An arginine on a strand of the target, a PadR family transcriptional regulator from Pseudomonadota, marked the binding site, which also took in a helical face and a proline-bearing loop. The binder was a 117-residue nanobody. All structures and outcomes here were computed from predicted models of the interface, and none was measured.

Target sequence: MTSAEAHVKKFRKELHSGIAAMVLLALLERTGDEMYGYQIAKEIGAKAGGASFLKQGAIYPVLRSLHAAGLLSSRVEVSMSGPPRRYYAISTLGREALETWRVVWADLRGFVDALVEPGGSRG

Starting nanobody: EVQLVESGGGLVQPGRSLTLSCAASGSIDIDDWMGWYRQAPGKQRELVAAIDDLTPVYADSVKGRFTISRDNAKNSIYLQMNSLRPEDTALYYCARHEYSNPDHSYWGQGTQVTVSS

Predicted complex (target, then binder):
């Protein structure tokens, strides 16, 4: 692995880590339904269009953290034919948090784009 | 490859208790569901109890009598079986269900529990 490749890999990981919670809340709000972890991973993969913003293994710690913070609710479904499944849904507090996070993200995106875009034009 | 080894089965009288143990040969992800299943002669294998990092779940037939627990440091789960009944007689299997691929499961060889007078 070249030094340049190593720096891109590190940057991508840090970027994904910083936005994972917002992306997961937004996905759950958008679908309007509860989803279990495997479904969530598949939906993110599909929406990314092949870009690897969140790896499947990386979403579970974030879901657990969001649930512990009260931003997700969960229930466990017991199956007679297979393993139990933990379903997540965005909570009322999660929806409130996401509204605020969207504002923070919009401001940050505007700042970052103004600084890192070549030319820095509005167009 | 992770292997699962059950122990603690045996012959006991109704009303008595047993503790089953299941040790994994390698590291188990805290997000995996670990569980106990049982199969009596002529019956389909059924879930007894399962646990992820947060929540134990139980089959209705064992609620209040059985308790599942998990020790992540030892890569082990346990099933405390109290107030055993003849209907609990079965081969008990430990299972691990991968969180990243829920169709992929690992199974132990089973430990026999027999509840008889």
């Amino acid at each position: 692995m070249t030094s340049a490749e190593a720096h891109v890999k590190k940057f991508r990981k840090e970027l994904h880590s910083g936005i994972a919670a917002m992306v997961l809340l937004a996905l759950l709000e958008r679908t309007g339904d509860e989803m279990y972890g495997y479904q969530i991973a598949k939906e993110i993969g599909a929406k990314a269009g092949g870009a690897s913003f969140l790896k499947q293994g990386a979403i579970y710690p974030v879901l657990r953290s969001l649930h512990a913070a009260g931003l997700l609710s969960s229930r466990v479904e017991v199956s007679m034919s297979g393993p139990p499944r933990r379903y997540y849904a965005i909570s009322t507090l999660g929806r409130e948090a996401l509204e605020t996070w969207r504002v923070v993200w919009a401001d940050l995106r505007g700042f970052v784009d103004a600084l890192v875009e070549p030319g820095g034009s509005r167009g | 490859e992770v292997q699962l080894v059950e122990s603690g089965g045996g012959l006991v009288q109704p009303g008595r208790s047993l503790t089953l143990s299941c040790a994994a040969s390698g590291s188990i992800d805290i997000d995996d569901w670990m569980g106990w299943y049982r199969q009596a002669p002529g019956k389909q294998r059924e879930l007894v109890a399962a646990i992820d990092d947060l929540t134990p779940v139980y089959a209705d037939s064992v609620k209040g009598r059985f308790t599942i627990s998990r020790d992540n440091a030892k890569n082990s789960i346990y099933l405390q079986m109290n107030s055993l009944r003849p209907e609990d007689t079965a081969l008990y299997y430990c299972a691990r269900h991968e969180y990243s691929n829920p169709d992929h499961s690992y199974w132990g060889q089973g430990t026999q529990v027999t509840v008889s007078s």

Numbering ran sequentially along each chain, not by an antibody scheme. Mutations were always in the binder, and residues written like Arg86 are the target's unless assigned to the binder. Each mutant was built on the template, the best design up to that point.

The first mutant changed aspartate 31 to glutamine, tryptophan 33 to tyrosine and leucine 54 to tryptophan. The aspartate had touched Tyr60 and formed a salt bridge with Arg64, the tryptophan had lain against Val76 and Pro84, and the leucine against Arg86. With these introduced, the prediction was looser binding. No reliable pose emerged to explain it, and the starting design remained the template.

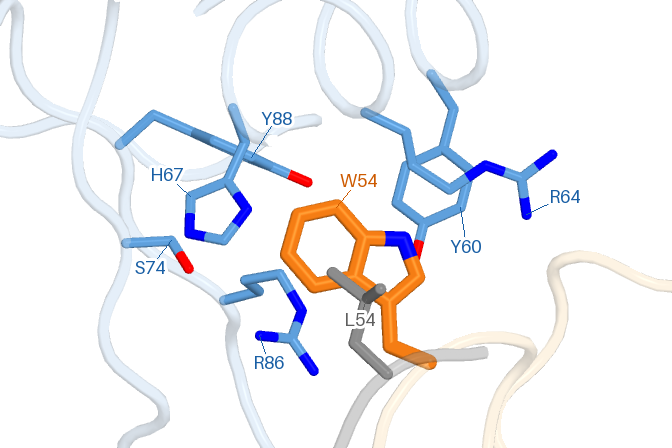
Leucine 54 to tryptophan near Arg64, His67 and Arg86, with the old side chain gray, the new one orange and target residues blue. Here and below, any dashes link polar atoms that lie close in one sampled model; a bond that most other predictions lack is treated as absent in the text.

Next came tryptophan 33 to glutamate, threonine 55 to arginine and histidine 97 to valine. The tryptophan had hydrogen-bonded to the Pro84 backbone and the threonine to Arg86, while the histidine rested on Pro83. Computationally, this mutant bound very unfavorably compared with the template. Its placement was uncertain, though stripping rings from beside the prolines and putting a positive charge near Arg86 were plausible costs.

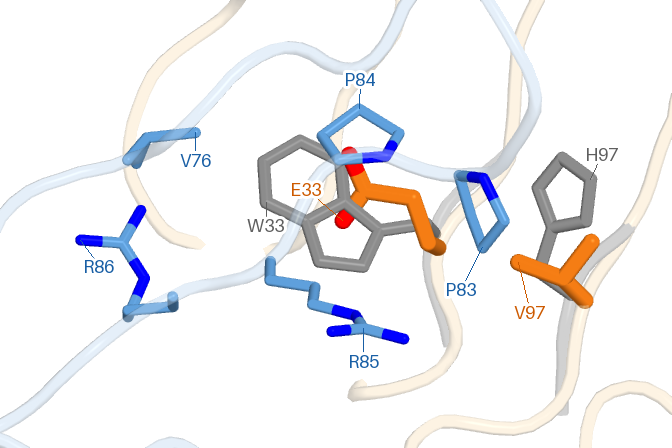
Tryptophan 33 to glutamate and histidine 97 to valine, overlaid on the template's pose near Val76, Pro83 and Pro84.

Valine 57 to tryptophan enlarged a CDR2 residue that touched Val76, Val78 and Pro84. With this change, predicted affinity decreased. The tryptophan kept both valines but lost Pro84, as did binder Ala50, and binder Thr55 lost its hydrogen bond to Arg86. Despite new contacts elsewhere, the bulky ring seemed to displace its neighbors.

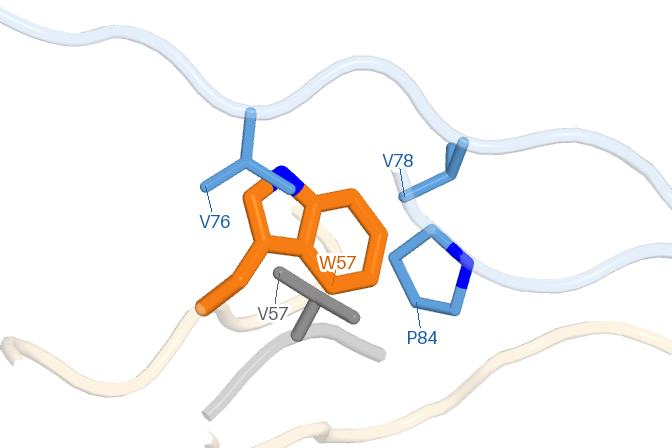
Valine 57 to tryptophan beside Val76, Val78 and Pro84.

Aspartate 31 to glutamate, alanine 50 to glycine and histidine 97 to aspartate altered residues facing Tyr60 and Arg64, Pro84, and Pro83, respectively. Introducing them gave much looser modelled binding. The complex could not be placed with confidence, so the cause stayed open.

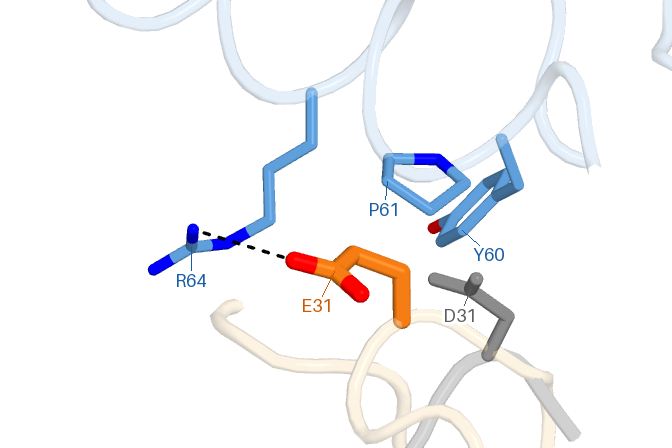
Aspartate 31 to glutamate near Tyr60, Pro61 and Arg64.

Another mutant combined aspartate 31 to leucine, leucine 54 to methionine and tyrosine 99 to aspartate, whose original partners included Arg64, Arg86 and Tyr60, respectively. It was computed to bind comparably to the template and was not kept. The new leucine touched Tyr60 and Arg64, the methionine reached both arginines, and the new aspartate only grazed Tyr60. Binder Asp52 gained a salt bridge to Arg64, perhaps replacing the one lost at position 31.

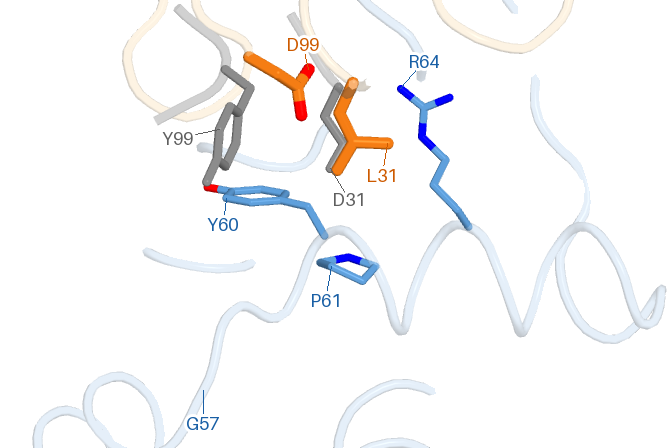
Aspartate 31 to leucine and tyrosine 99 to aspartate around Tyr60 and Arg64.

Glutamate 98 to leucine changed a CDR3 residue with no lasting hold on the target. Expected affinity increased, and the mutant became the template. The leucine made no steady contact either, so contacts did not explain the gain, although an effect on the shape of CDR3 was possible.

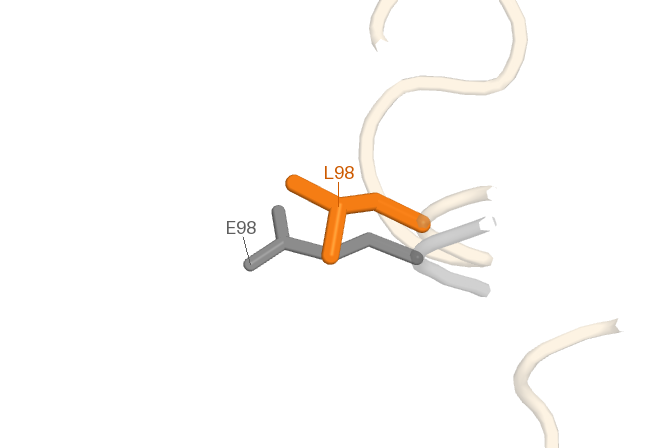
Glutamate 98 to leucine, with no target residue close enough to draw.

Histidine 97 to phenylalanine replaced the ring resting on Pro83. Once it was introduced, the models showed looser binding. The phenylalanine touched Gly82 as well as Pro83, binder Asp53 gained a salt bridge to Arg64, and binder Thr55 left Val76. The target's loop may have suited the smaller, polar ring, but the contacts gave no clear reason.

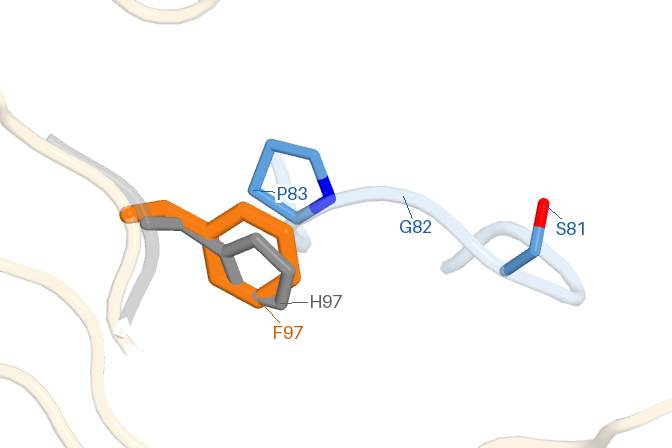
Histidine 97 to phenylalanine beside Ser81, Gly82 and Pro83.

Leucine 54 to isoleucine, threonine 55 to serine and tyrosine 99 to proline followed. The leucine and threonine had both met Arg86, and the tyrosine had covered Gly57 and Tyr60. Computationally, the mutant bound about as well as the template, which stayed. The isoleucine added His67, the serine kept the hydrogen bond to Arg86, and the proline held Tyr60 but not Gly57. Small gains and losses may have cancelled.

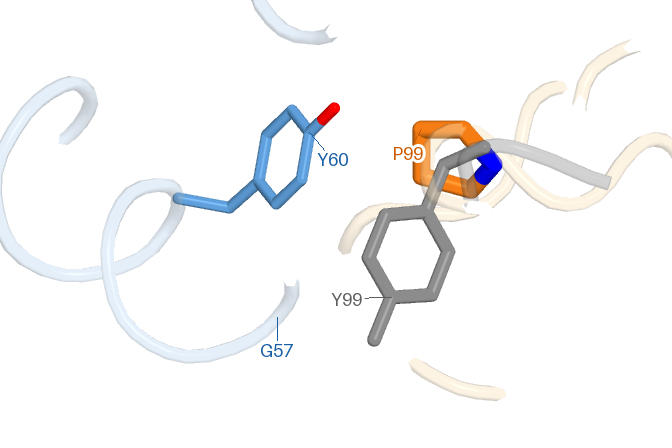
Tyrosine 99 to proline beside Gly57 and Tyr60.

Isoleucine 30 to valine, aspartate 53 to alanine and leucine 54 to isoleucine were made together. Position 30 had leaned on Arg64, position 53 had brushed it, and position 54 had touched Arg86. Predicted affinity rose, and all three were carried forward. The valine drew back from Arg64, the alanine settled against it, and the new isoleucine spanned Arg64, Arg86 and Tyr88. Arginine offers a hydrocarbon stem as well as a charge, which probably suited these compact nonpolar groups.

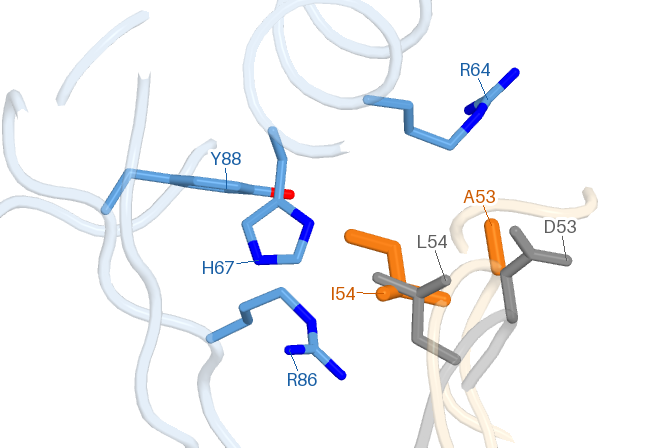
Leucine 54 to isoleucine and aspartate 53 to alanine among Arg64, His67, Arg86 and Tyr88.

The next mutant carried valine 30 to glutamate, aspartate 31 to tyrosine and valine 57 to phenylalanine. The first had skimmed Arg64, the second had paired with its charge, and the third had sat on Val76 and Val78. With these in place, modelled binding loosened. The glutamate took over the salt bridge, the tyrosine met Tyr60 and Pro61, and the phenylalanine kept both valines. Binder Ala50 lost Pro84, again suggesting crowding by a ring at position 57.

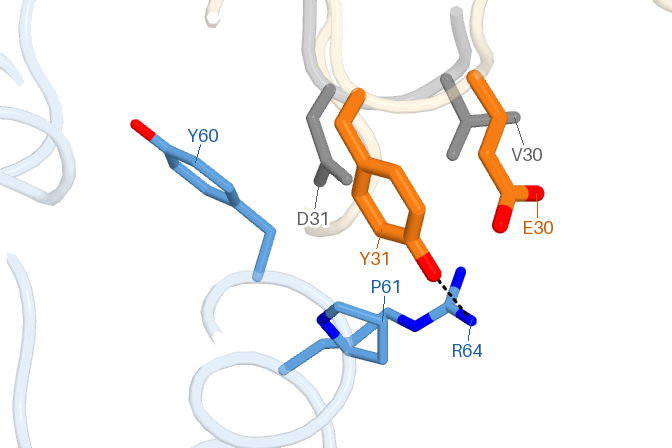
Aspartate 31 to tyrosine and valine 30 to glutamate near Tyr60, Pro61 and Arg64.

Aspartate 31 to leucine, histidine 97 to tyrosine and proline 102 to methionine replaced partners of Arg64, Pro83 and Tyr38, respectively. In the calculations, this binder compared very unfavorably with the template and had no dependable pose. The same leucine had been tolerated in an earlier combination, so suspicion fell tentatively on the CDR3 mutations.

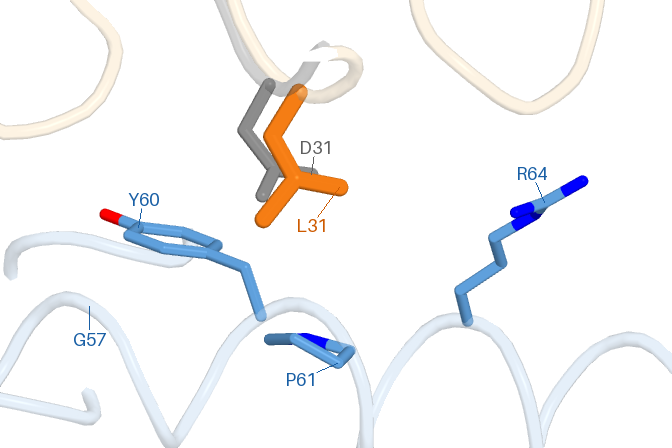
Aspartate 31 to leucine near Gly57, Tyr60 and Arg64.

Aspartate 31 to isoleucine, isoleucine 54 to tyrosine and tyrosine 99 to aspartate came next. Positions 31 and 99 had shared Tyr60, while position 54 had lain among Arg64, Arg86 and Tyr88. Expected affinity fell sharply. The new tyrosine hydrogen-bonded to Tyr88 and the new aspartate to Tyr60, but position 31 lost its salt bridge to Arg64 and position 99 lost Gly57. The added bonds apparently did not repay those losses.

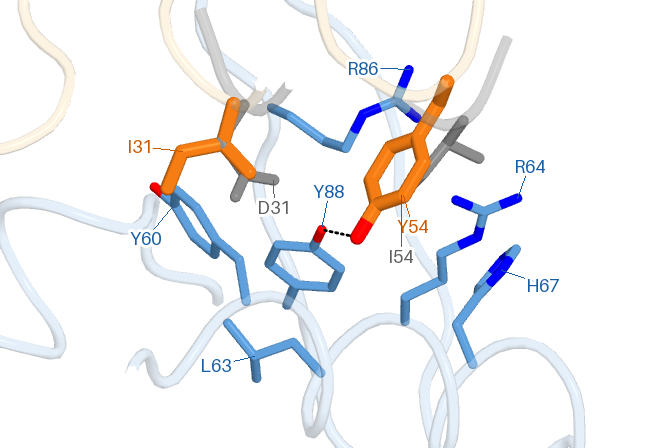
Isoleucine 54 to tyrosine and aspartate 31 to isoleucine near Tyr60, Arg64, Arg86 and Tyr88.

Alanine 53 to tyrosine, threonine 55 to aspartate and valine 57 to tryptophan changed the CDR2 contacts with Arg64, Arg86 and the strand valines. When they were introduced, predicted binding became far looser. The tyrosine hydrogen-bonded to Tyr88, the aspartate kept only a backbone hydrogen bond to Arg86, and the tryptophan stayed on the valines. Having been unfavorable alone, the tryptophan probably contributed.

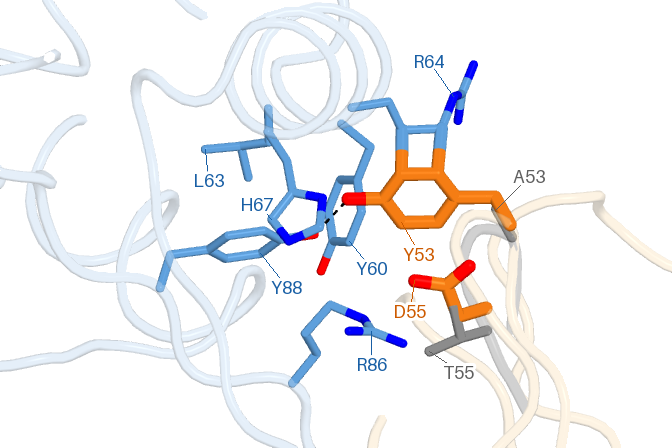
Alanine 53 to tyrosine and threonine 55 to aspartate near Arg64, Arg86 and Tyr88.

Tryptophan 33 to methionine, isoleucine 54 to tryptophan and histidine 97 to serine replaced both rings at the prolines and the residue between the arginines. Computationally, the mutant bound much less favorably than the template. The new tryptophan spread to Leu63, His67 and Ser74, and the serine still touched Pro83. The methionine met both prolines but lacked Val76 and the hydrogen bond to the Pro84 backbone. Broader contact at position 54 seemed a poor substitute for that anchor.

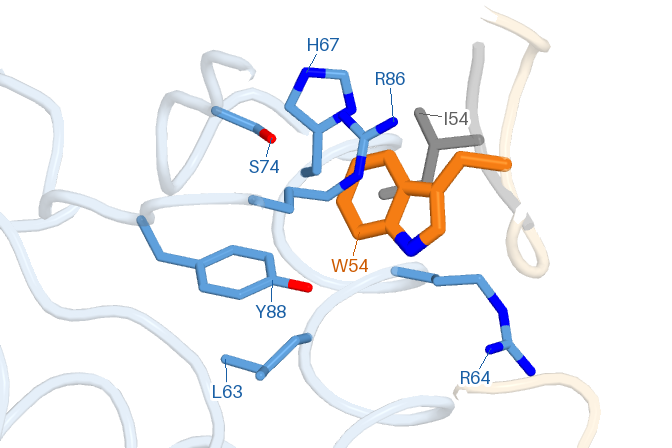
Isoleucine 54 to tryptophan among Leu63, Arg64, His67, Ser74, Arg86 and Tyr88.

Threonine 55 to glycine, proline 56 to threonine and serine 100 to threonine were then combined. The old threonine had hydrogen-bonded to Arg86, the proline had no steady partner, and the serine had a backbone hydrogen bond with Gln56. Predicted affinity increased, making this the template. The glycine hardly reached Arg86 and position 56 remained free, but binder Thr100 nestled against Gln56 and binder Ile54 gained His67. A more flexible CDR2 backbone may have helped the isoleucine settle, though no mutation was tested alone.

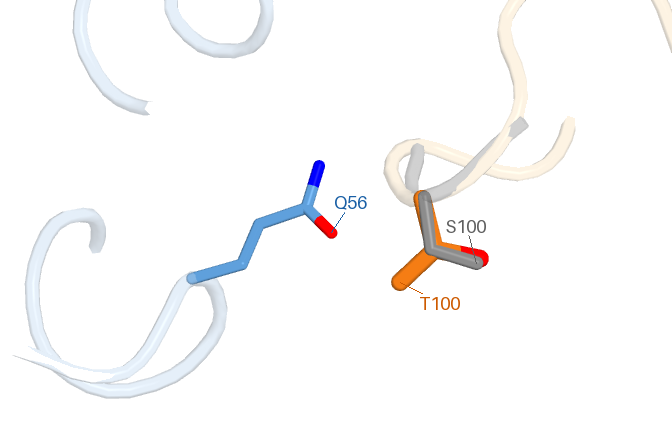
Serine 100 to threonine beside Gln56.

Alanine 53 to aspartate restored the starting residue where a methyl group had rested on Arg64. On its introduction, modelled binding loosened, even though the aspartate formed a salt bridge with Arg64. Binder Val57 gained Pro84, while binder Leu47 lost Val78. Taking a carboxylate out of water may have cost more than the pairing returned, since binder Asp31 already served that arginine.

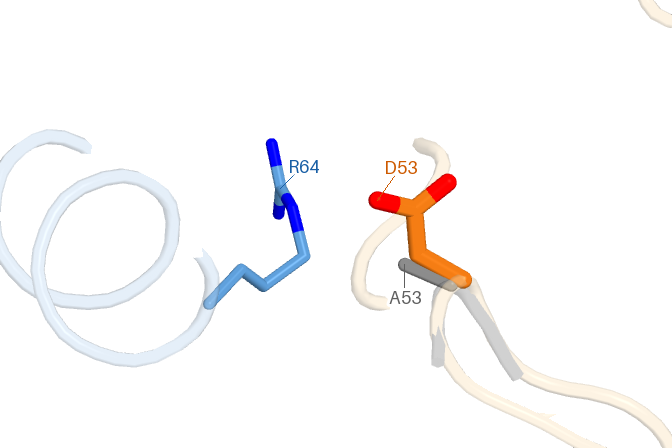
Alanine 53 to aspartate beside Arg64.

Isoleucine 54 to leucine, glycine 55 to threonine and threonine 100 to serine were also reversions. The isoleucine had reached both arginines, His67 and Tyr88, the glycine had skirted Arg86, and the threonine had touched Gln56. This mutant was computed to bind far less favorably than the template. The leucine lost His67 and Tyr88, the restored threonine did not recover its hydrogen bonds, and the serine kept Gln56. A poorer CDR2 fit seemed the likeliest cause.

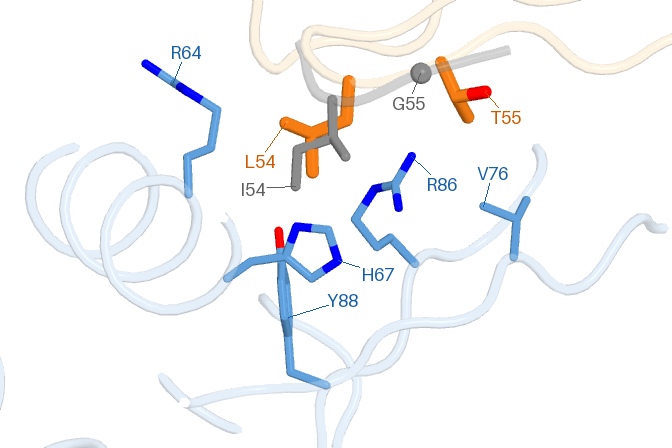
Isoleucine 54 to leucine and glycine 55 to threonine near His67, Val76, Arg86 and Tyr88.

Alanine 50 to glycine, aspartate 52 to threonine and tyrosine 99 to arginine altered a glancing contact with Pro84, a salt bridge to Arg86 and the cover over Gly57 and Tyr60. Expected affinity dropped steeply, and no trustworthy pose was found. Removing an acid and adding a base plausibly clashed with the site's positive charge.

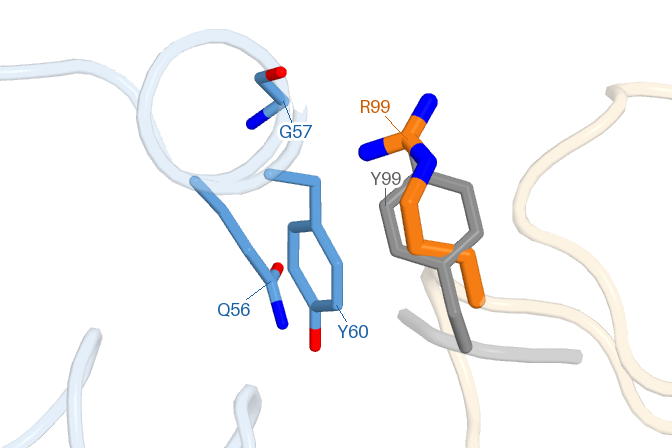
Tyrosine 99 to arginine, overlaid on the template's pose near Gln56, Gly57 and Tyr60.

The best design carried isoleucine 30 to valine, aspartate 53 to alanine, leucine 54 to isoleucine, threonine 55 to glycine, proline 56 to threonine, glutamate 98 to leucine and serine 100 to threonine. It was predicted to bind far better than the start, with moderate confidence in its modelled interface.

Final nanobody: EVQLVESGGGLVQPGRSLTLSCAASGSIDVDDWMGWYRQAPGKQRELVAAIDAIGTVYADSVKGRFTISRDNAKNSIYLQMNSLRPEDTALYYCARHLYTNPDHSYWGQGTQVTVSS

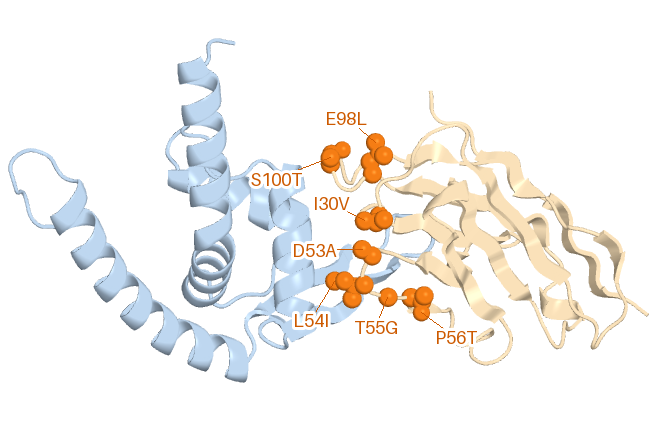
The whole final complex, with the target pale blue, the binder pale orange and side chains that differ from the start as orange spheres.

Overall, the predictions favored compact nonpolar residues against the target's arginines: binder Ala53 on Arg64, and binder Ile54 among Arg64, His67, Arg86 and Tyr88. That isoleucine did best alongside binder Gly55, Thr56 and Thr100, and leucine was preferred to glutamate at position 98 without steady contact. Binder Asp31 and Asp52 supplied the salt bridges to Arg64 and Arg86, although the first was dispensable in one combination. The favored design also kept binder Trp33 and His97 on the loop prolines, a small hydrophobic residue at position 57 on the strand valines, and binder Tyr99 on Tyr60, while its framework Tyr37 and Leu47 hydrogen-bonded to the loop backbone.

The predictions disfavored aspartate at binder position 53, tryptophan at 57 and phenylalanine at 97, each tested alone. They also went against every combination that put an aromatic ring at 54 or replaced binder Trp33 or His97, even when new contacts appeared.